The binder, a nanobody, covers a surface of a NUDIX hydrolase from Streptomyces sp. AJS327 where short strands and their loops meet two helical segments. Nonpolar side chains lie there among acidic ones and exposed backbone. All structures and outcomes here come from computation, and none has been measured in an experiment.

Target sequence: MHTEYDFSHPPGRRLGALALITNPEGHILLVEKIYRKEKGDPHPWGLPGGCAQPDEDLHDAFRRELLEETGQRVEPGDLLTVHHMPANPPHREGLNFVFDGGTLHPATPITLPQHELSAHAFVSLDDLHHYLAPHQLLRVRTAVRNALNDHRTAYLTAAHPTNDPQPKPA

Starting nanobody: QVQLVESGGGLVQPGGSLRLSCAASGFTFSNYFMNWYRQVPGQGLEWVTSISVRGRTAYADSVKGRFTVSRDNPKSTVSLQMNSLKPEDTGVYYCMAGTYTSGDDRHWGQGTQVTVSS

Co-folded model of the target and the binder:
């Protein structure tokens, strides 16, 4: 059911702009989130990026977050996957958009905003499971598969985060 | 057997141009990141440029605006157009292939000599 009120008063959702970035060997850039580490999250790692601000285009959010998180000016490439995440308080329901972020030179300085991120790593596809929760692993593996297949974008529905009590079909 | 074979090196005057080529065989070329490195006399190996599986490029600051990398997946080749060459560009240029997986993941060519001299 849709009324004029539904369109003028939509439910709130976070929109995440994330980057698939590699080094020349093809290993994937991950960052370690301090807030997850401080909460005792067994998987505090994830793709670089973050949420769009009000009225901010996702490409602009991508550019802003990557500059903040890596110190590098990274342009968004093709959209590789869109991943719906159910609410997991305190986090709202949201959509994560993974864009191709290209290749960073091995000697490129990555300047972390130290009150938000504690570390970075370039991780091979085979080793991702040591760093990522299952829903993030699905997201990154799908993005890589689509990066290898021209003109593909996948839509994913969430498995639950690792600390969710209830899994969803993928 | 995996092979990467560079070609197109030579002697060129400062301000001149060269086009290097790297022919690949023995692996699925379209799944690999392709890279150019160079070894300058008396120095270590220096990264020059990369081109991703989807054609995204990155360049060392010393070559930005002068060098252009490209790939031709049907022909399994990566090329490096080098313009406005300087004596400090002199060296042996190598192509290198990397991939997302850690298996048989890096392959190097034998190199081609570029000499920039009056």
């Amino acid at each position: 059911m849709h009324t004029e009120y539904d369109f003028s008063h939509p439910p709130g959702r976070r929109l995440g702009a994330l980057a698939l970035i590699t080094n020349p060997e093809g290993h994937i850039l991950l960052v370690e989130k301090i807030y997850r580490k401080e909460k005792g999250d067994p998987h505090p790692w994830g793709l670089p990026g973050g949420c769009a601000q009000p009225d901010e285009d996702l490409h602009d959010a991508f550019r802003r977050e990557l500059l903040e998180e890596t110190g590098q000016r990274v342009e968004p490439g093709d959209l590789l996957t869109v991943h719906h995440m159910p609410a997991n308080p305190p986090h709202r329901e949201g959509l994560n958009f993974v864009f191709d972020g290209g290749t960073l030179h091995p000697a490129t300085p990555i300047t972390l905003p130290q009150h938000e991120l504690s570390a970075h790593a370039f991780v091979s596809l085979d080793d991702l499971h040591h760093y990522l929760a299952p829903h993030q692993l699905l997201r990154v593996r799908t993005a890589v598969r689509n990066a290898l297949n021209d003109h593909r974008t996948a839509y994913l529905t969430a498995a639950h985060p690792t600390n969710d009590p209830q899994p969803k079909p993928a | 057997q995996v092979q990467l074979v560079e070609s197109g090196g030579g002697l060129v005057q400062p301000g001149g141009s060269l086009r290097l080529s790297c022919a690949a065989s023995g692996f699925t070329f379209s799944n690999y990141f392709m890279n150019w490195y160079r070894q300058v006399p008396g120095q270590g190996l220096e990264w020059v440029t990369s081109i991703s599986v989807r054609g995204r490029t990155a360049y060392a600051d010393s070559v930005k605006g002068r060098f252009t990398v490209s790939r031709d997946n049907p022909k399994s080749t990566v090329s490096l157009q080098m313009n406005s060459l300087k004596p400090e560009d002199t060296g042996v240029y190598y192509c290198m292939a990397g991939t997302y997986t850690s298996g048989d993941d890096r392959h190097w060519g034998q190199g081609t000599q570029v000499t920039v001299s009056s």

Residues are numbered sequentially along each chain, not by an antibody scheme. Each step alters the running best, initially the starting nanobody, and is compared with it.

The first step changes Arg54 to Glu in CDR2, and the design ranks far worse. Arg54 forms a salt bridge with the target's Asp78, rests against Ala147, and hydrogen-bonds to the backbone of Asn146, Ala147 and Asn149. The variant cannot be placed reliably, plausibly because its negative charge would face Asp78.

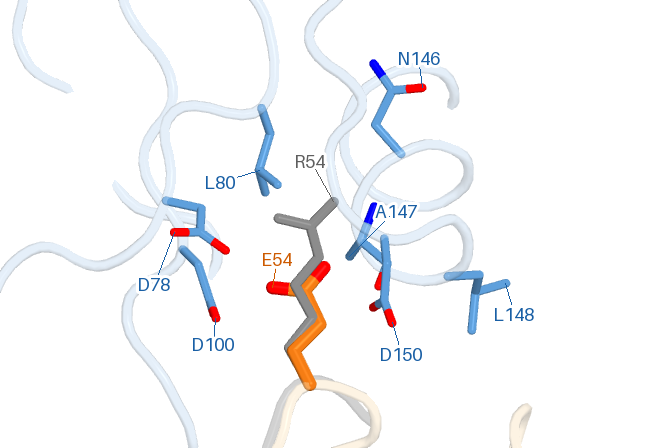
Arg54 to Glu, overlaid on the earlier pose near Asp78 and Ala147, with the old side chain gray, the new one orange and target residues blue. Only one of the repeated predictions is pictured each time, with dashes for its possible hydrogen bonds; the discussion ignores those that don't recur across predictions.

With Arg54 to Gln, the ranking hardly moves. Glutamine gives up the salt bridge and backbone bonds but hydrogen-bonds to the target's Asp78. A neutral donor apparently serves here too, although the design gains nothing and Arg54 stays.

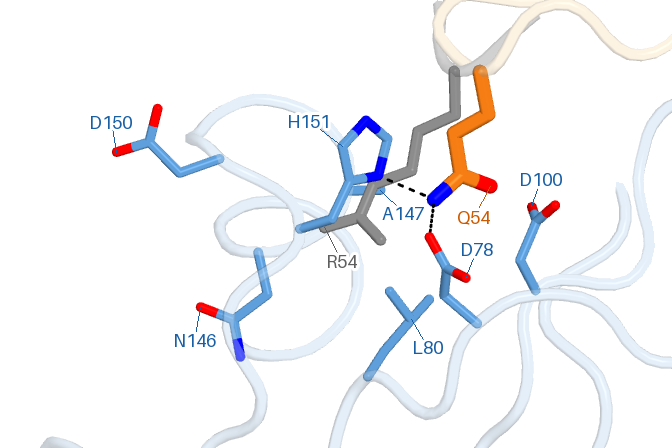
Arg54 to Gln, with target residues Asp78, Asn146 and Ala147.

Replacing Ser50 with Tyr and Arg56 with Tyr, both in CDR2, makes binding much less likely by the model. Ser50 sits against the target's Thr103, while Arg56 lies along Gly101 and Gly102 and hydrogen-bonds to the backbone of Glu75 and Asp100. No dependable arrangement emerges for the variant. The rings may be too bulky, but their separate effects are unknown.

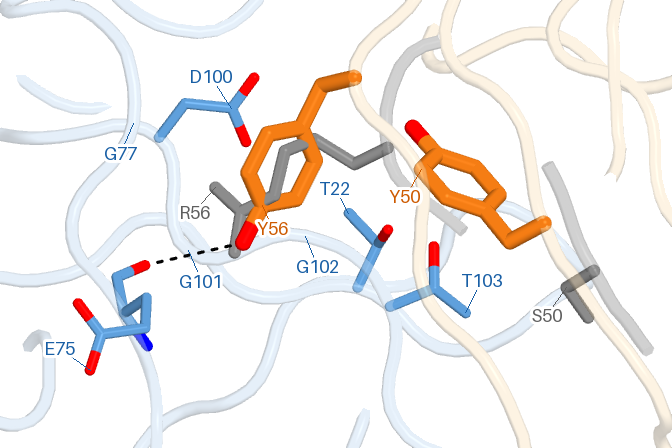
Ser50 to Tyr and Arg56 to Tyr, with target residues Glu75, Asp100 and Thr103.

In CDR3, Tyr100 to Asn ranks far worse. The tyrosine nestles among the target's Thr22, Ile28, Leu125, Val144 and Leu148, and its backbone hydrogen-bonds to that of Leu125. With asparagine the complex is too uncertain to read, and a small amide probably cannot fill this largely nonpolar patch.

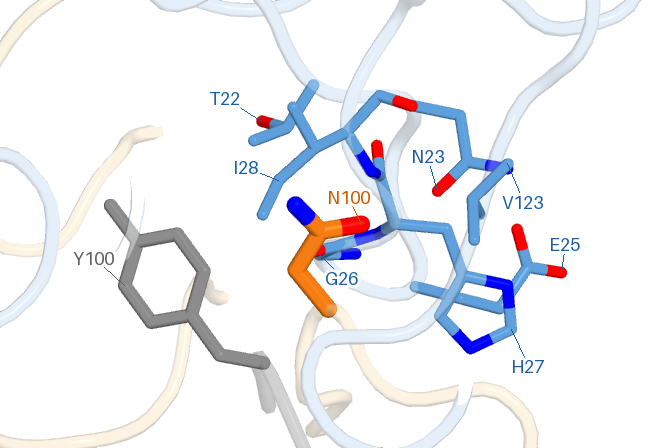
Tyr100 to Asn, overlaid on the earlier pose near target residues Thr22, Gly26 and Ile28.

Arg54 to His leaves the nanobody less likely to bind, by the model. Histidine keeps the packing and backbone bond with the target's Ala147, and it adds contact and a hydrogen bond with Asp150. It no longer engages Asp78, however, as both arginine and glutamine do, which may be the more important difference.

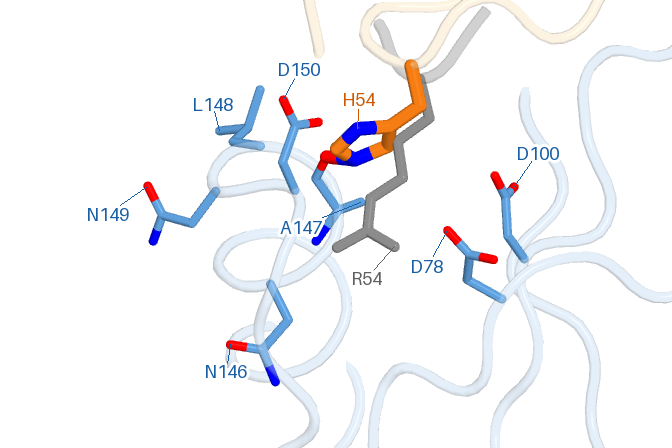
Arg54 to His, with target residues Asp78, Ala147 and Asp150.

The next step, Tyr100 to Gln, ranks much worse. Glutamine reaches farther than asparagine, yet the model again finds no credible placement. Length alone does not seem to substitute for a broad ring against the target's Ile28, Leu125 and Val144.

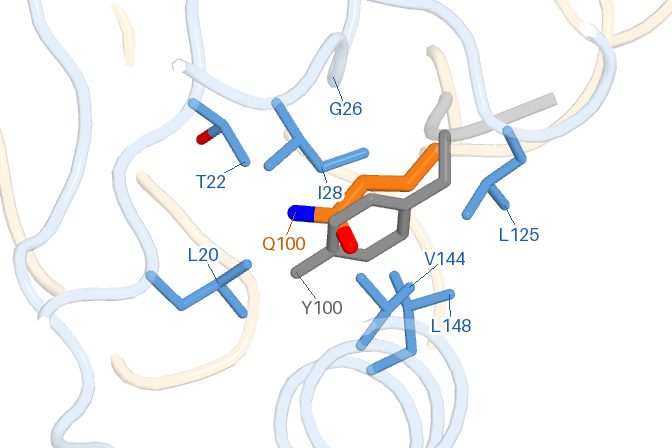
Tyr100 to Gln, with target residues Ile28, Leu125, Val144 and Leu148.

By the model, Tyr100 to Thr is also far less likely to bind. Threonine offers a hydroxyl and a methyl group, but presumably too little surface to span the patch tyrosine covers. Its own contacts cannot be determined, and Tyr100 remains.

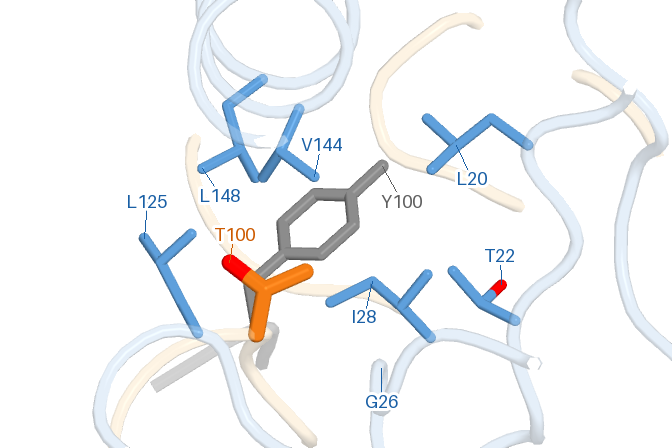
Tyr100 to Thr, with target residues Thr22, Ile28 and Leu125.

Changing Gly98 to Ser in CDR3 gives a design that ranks better. Glycine only grazes the target's Pro24 and Glu25, whereas serine hydrogen-bonds to the Pro24 backbone and settles against Glu25. The binder's neighboring Thr99 loses its backbone bond to Glu25, but filling the gap with a small donor seems to outweigh that. This design becomes the running best.

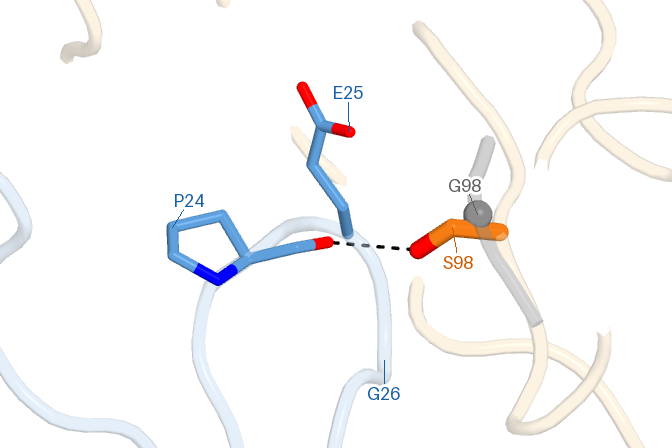
Gly98 to Ser, with target residues Pro24, Glu25 and Gly26.

Tyr59 to Asp in CDR2, together with Tyr100 to Glu, ranks far worse and yields no trustworthy complex. Tyr59 only brushes the target's His105, while the other replacement puts a charge where a ring met nonpolar residues. The earlier results make position 100 the likelier cause, though this step does not separate the two.

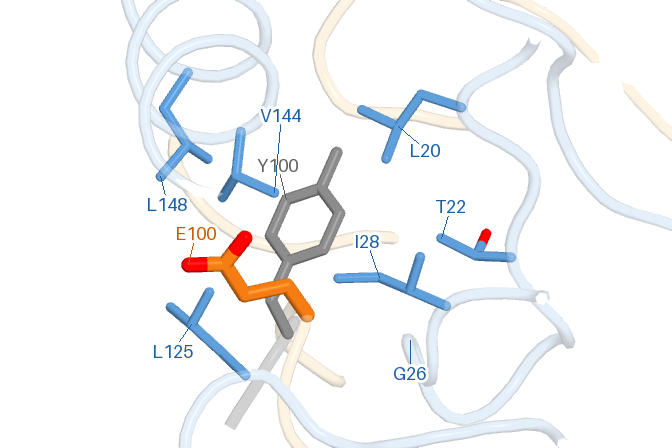
Tyr100 to Glu, overlaid on the earlier pose near target residues Ile28, Leu125 and Val144.

When Arg56 to Asn is paired with Arg106 to Lys in CDR3, the design ranks worse. Lys106 retains arginine's packing and salt bridge with the target's Glu25. Asn56 hydrogen-bonds to Asp100 and touches Gly102, but loses the Glu75 backbone bond and the contact with Gly101. The visible losses are thus at position 56, although both residues changed.

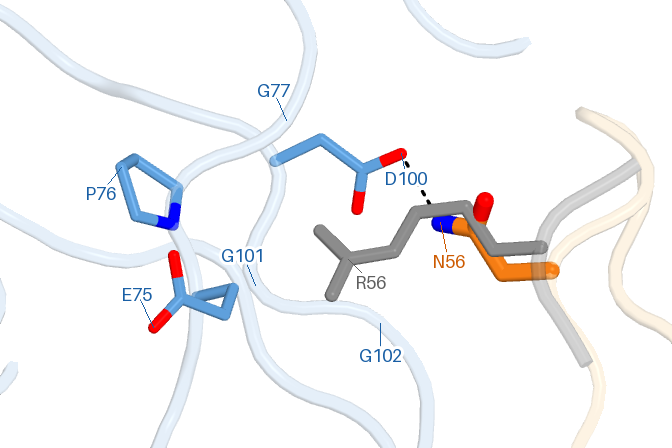
Arg56 to Asn, with target residues Glu75, Asp100, Gly101 and Gly102.

Thr101 to Ser in CDR3 makes no real difference to the ranking. Without the methyl group, packing against the target's Leu125 fades to a light touch. Elsewhere, the binder's Ala58 meets Thr103 and its Ser102 meets Asp126, while its Asn31 leaves Leu148. These shifts may cancel out, and the replacement is not kept.

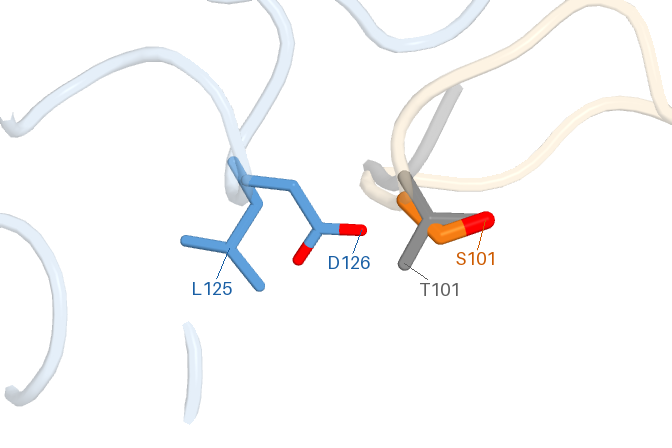
Thr101 to Ser, with target residues Leu125 and Asp126.

The design with Thr99 to Ser, also in CDR3, is about as likely to bind as the running best, by the model. Either residue only skims the target's Glu25 and Gly26, so the methyl seems to contribute little. Meanwhile the binder's Arg56 trades its Gly101 contact for a salt bridge with Asp100. Thr99 is retained.

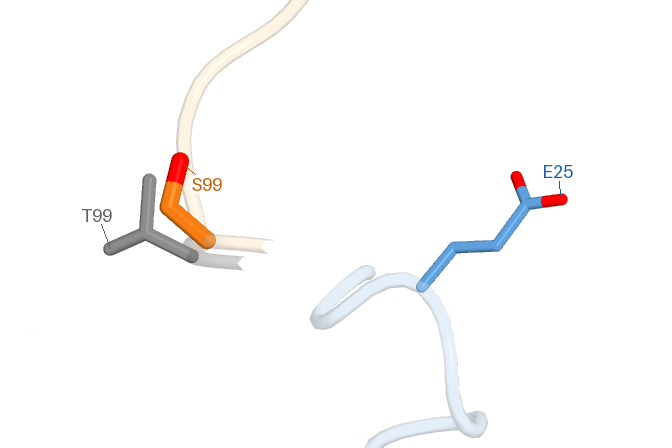
Thr99 to Ser, with target residue Glu25.

On its own, Arg106 to Lys ranks about level and is not carried forward. Lysine preserves the packing and salt bridge with the target's Glu25, although the binder's Arg54 loses its packing against Ala147. Either positive side chain appears adequate, which points to Asn56 as the source of the earlier pair's decline.

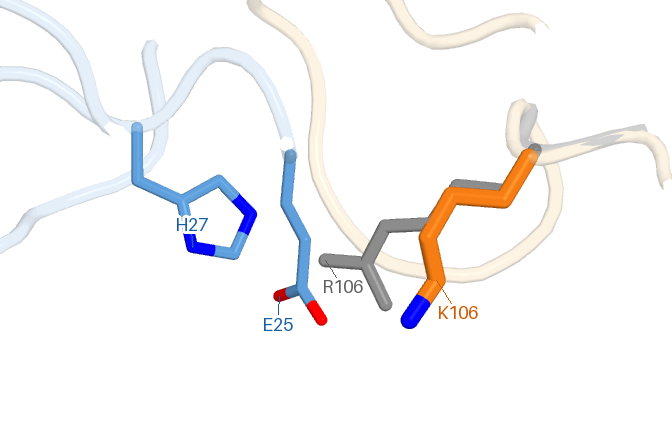
Arg106 to Lys, with target residues Glu25 and His27.

Thr101 to Arg and Ser102 to Arg together make the nanobody more likely to bind, by the model. Arg101 keeps the contact with the target's Leu125 and adds a salt bridge with Asp126 and a backbone-mediated hydrogen bond with His27. Arg102 keeps serine's backbone-mediated bond with Asp126, leans against that residue and forms a salt bridge with Asp127. The binder's Ala58 also gains contact with Thr103. Matching the adjacent aspartates with positive charges probably explains the gain, though neither arginine can be credited alone. Both join Ser98 in the running best.

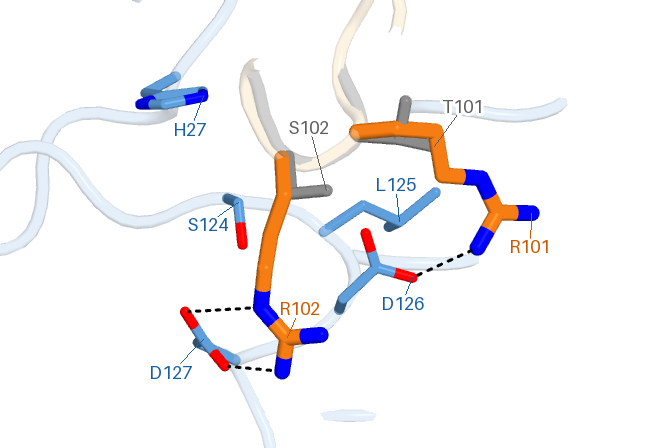
Thr101 to Arg and Ser102 to Arg, with target residues His27, Leu125, Asp126 and Asp127.

Ser50 to Met ranks worse. Methionine lies against the target's Thr103 just as serine does and finds no new partner. The contacts do not explain the decline, though space may be limited here.

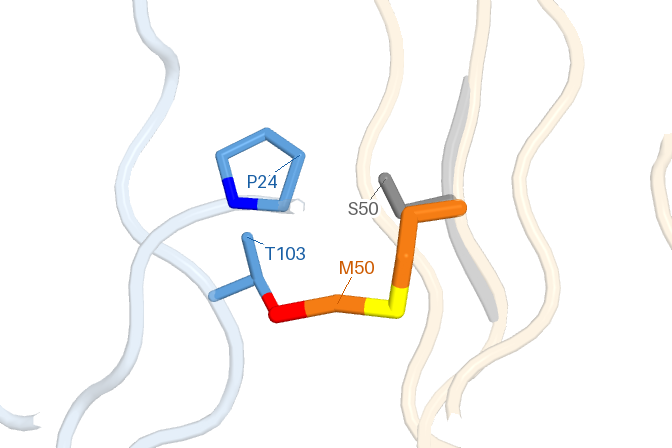
Ser50 to Met, with target residues Pro24 and Thr103.

Arg56 to Leu leaves the ranking essentially unchanged. In the running best, Arg56 has a salt bridge with the target's Asp100 as well as its bonds to the Glu75 and Asp100 backbone. Leucine loses these but lies snugly across Gly77, Asp100, Gly101 and Gly102. The binder's Val53 also reaches Ala147, and its Asp61 gains a backbone-mediated bond with His105. Packing seems able to stand in for the polar contacts, but Arg56 stays.

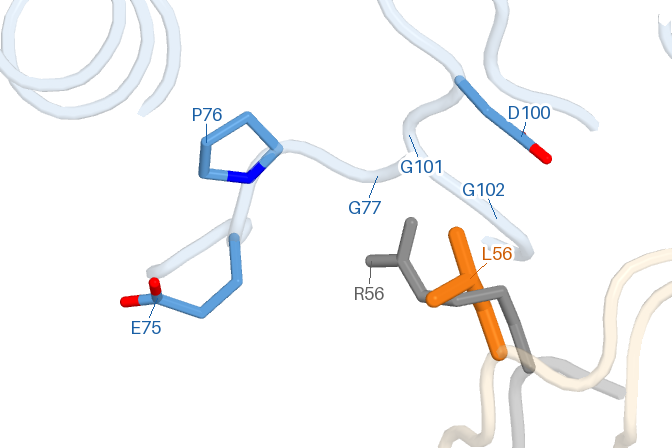
Arg56 to Leu, with target residues Gly77, Asp100, Gly101 and Gly102.

Combining Arg56 to Leu with Arg101 to Ser ranks far worse, and the complex cannot be modelled with confidence. Both arginines had salt bridges, to the target's Asp100 and Asp126 respectively. Since Leu56 alone is tolerated, Arg101 appears important in this setting. Yet serine could replace Thr101 earlier without harm, so the cost may depend on losing both arginines or on having Arg102 next door.

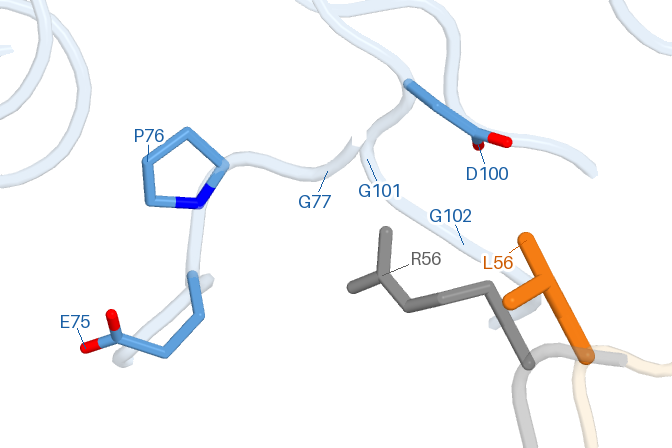
Arg56 to Leu, with target residues Glu75, Gly77, Asp100 and Gly102.

The overall best carries Gly98 to Ser, Thr101 to Arg and Ser102 to Arg. It ranks far better than the starting nanobody, and its predicted interface is moderately confident.

Final nanobody: QVQLVESGGGLVQPGGSLRLSCAASGFTFSNYFMNWYRQVPGQGLEWVTSISVRGRTAYADSVKGRFTVSRDNPKSTVSLQMNSLKPEDTGVYYCMASTYRRGDDRHWGQGTQVTVSS

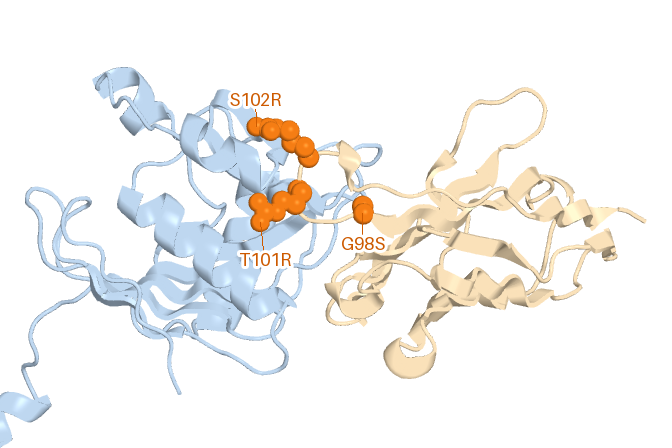
The final complex, with the target pale blue, the binder pale orange and the side chains that differ from the start as orange spheres.

Against this target, the predictions favor a binder that keeps Tyr100 on the patch formed by Thr22, Ile28, Leu125, Val144 and Leu148. Smaller polar residues fare badly there, and other large nonpolar ones are untested. Around that anchor, they favor a small hydrogen-bond donor at binder position 98 for the Pro24 backbone, and arginines at 101 and 102 for Asp126 and Asp127. Position 106 can meet Glu25 with arginine or lysine, and position 54 does best with arginine or glutamine reaching Asp78. Position 56 accepts arginine or leucine along the target's Asp100 to Gly102, with leucine tolerated only in the design that retains Arg101. The predictions weigh against glutamate or histidine at 54, bulk at 50, probably asparagine at 56, and giving up Arg56 and Arg101 together.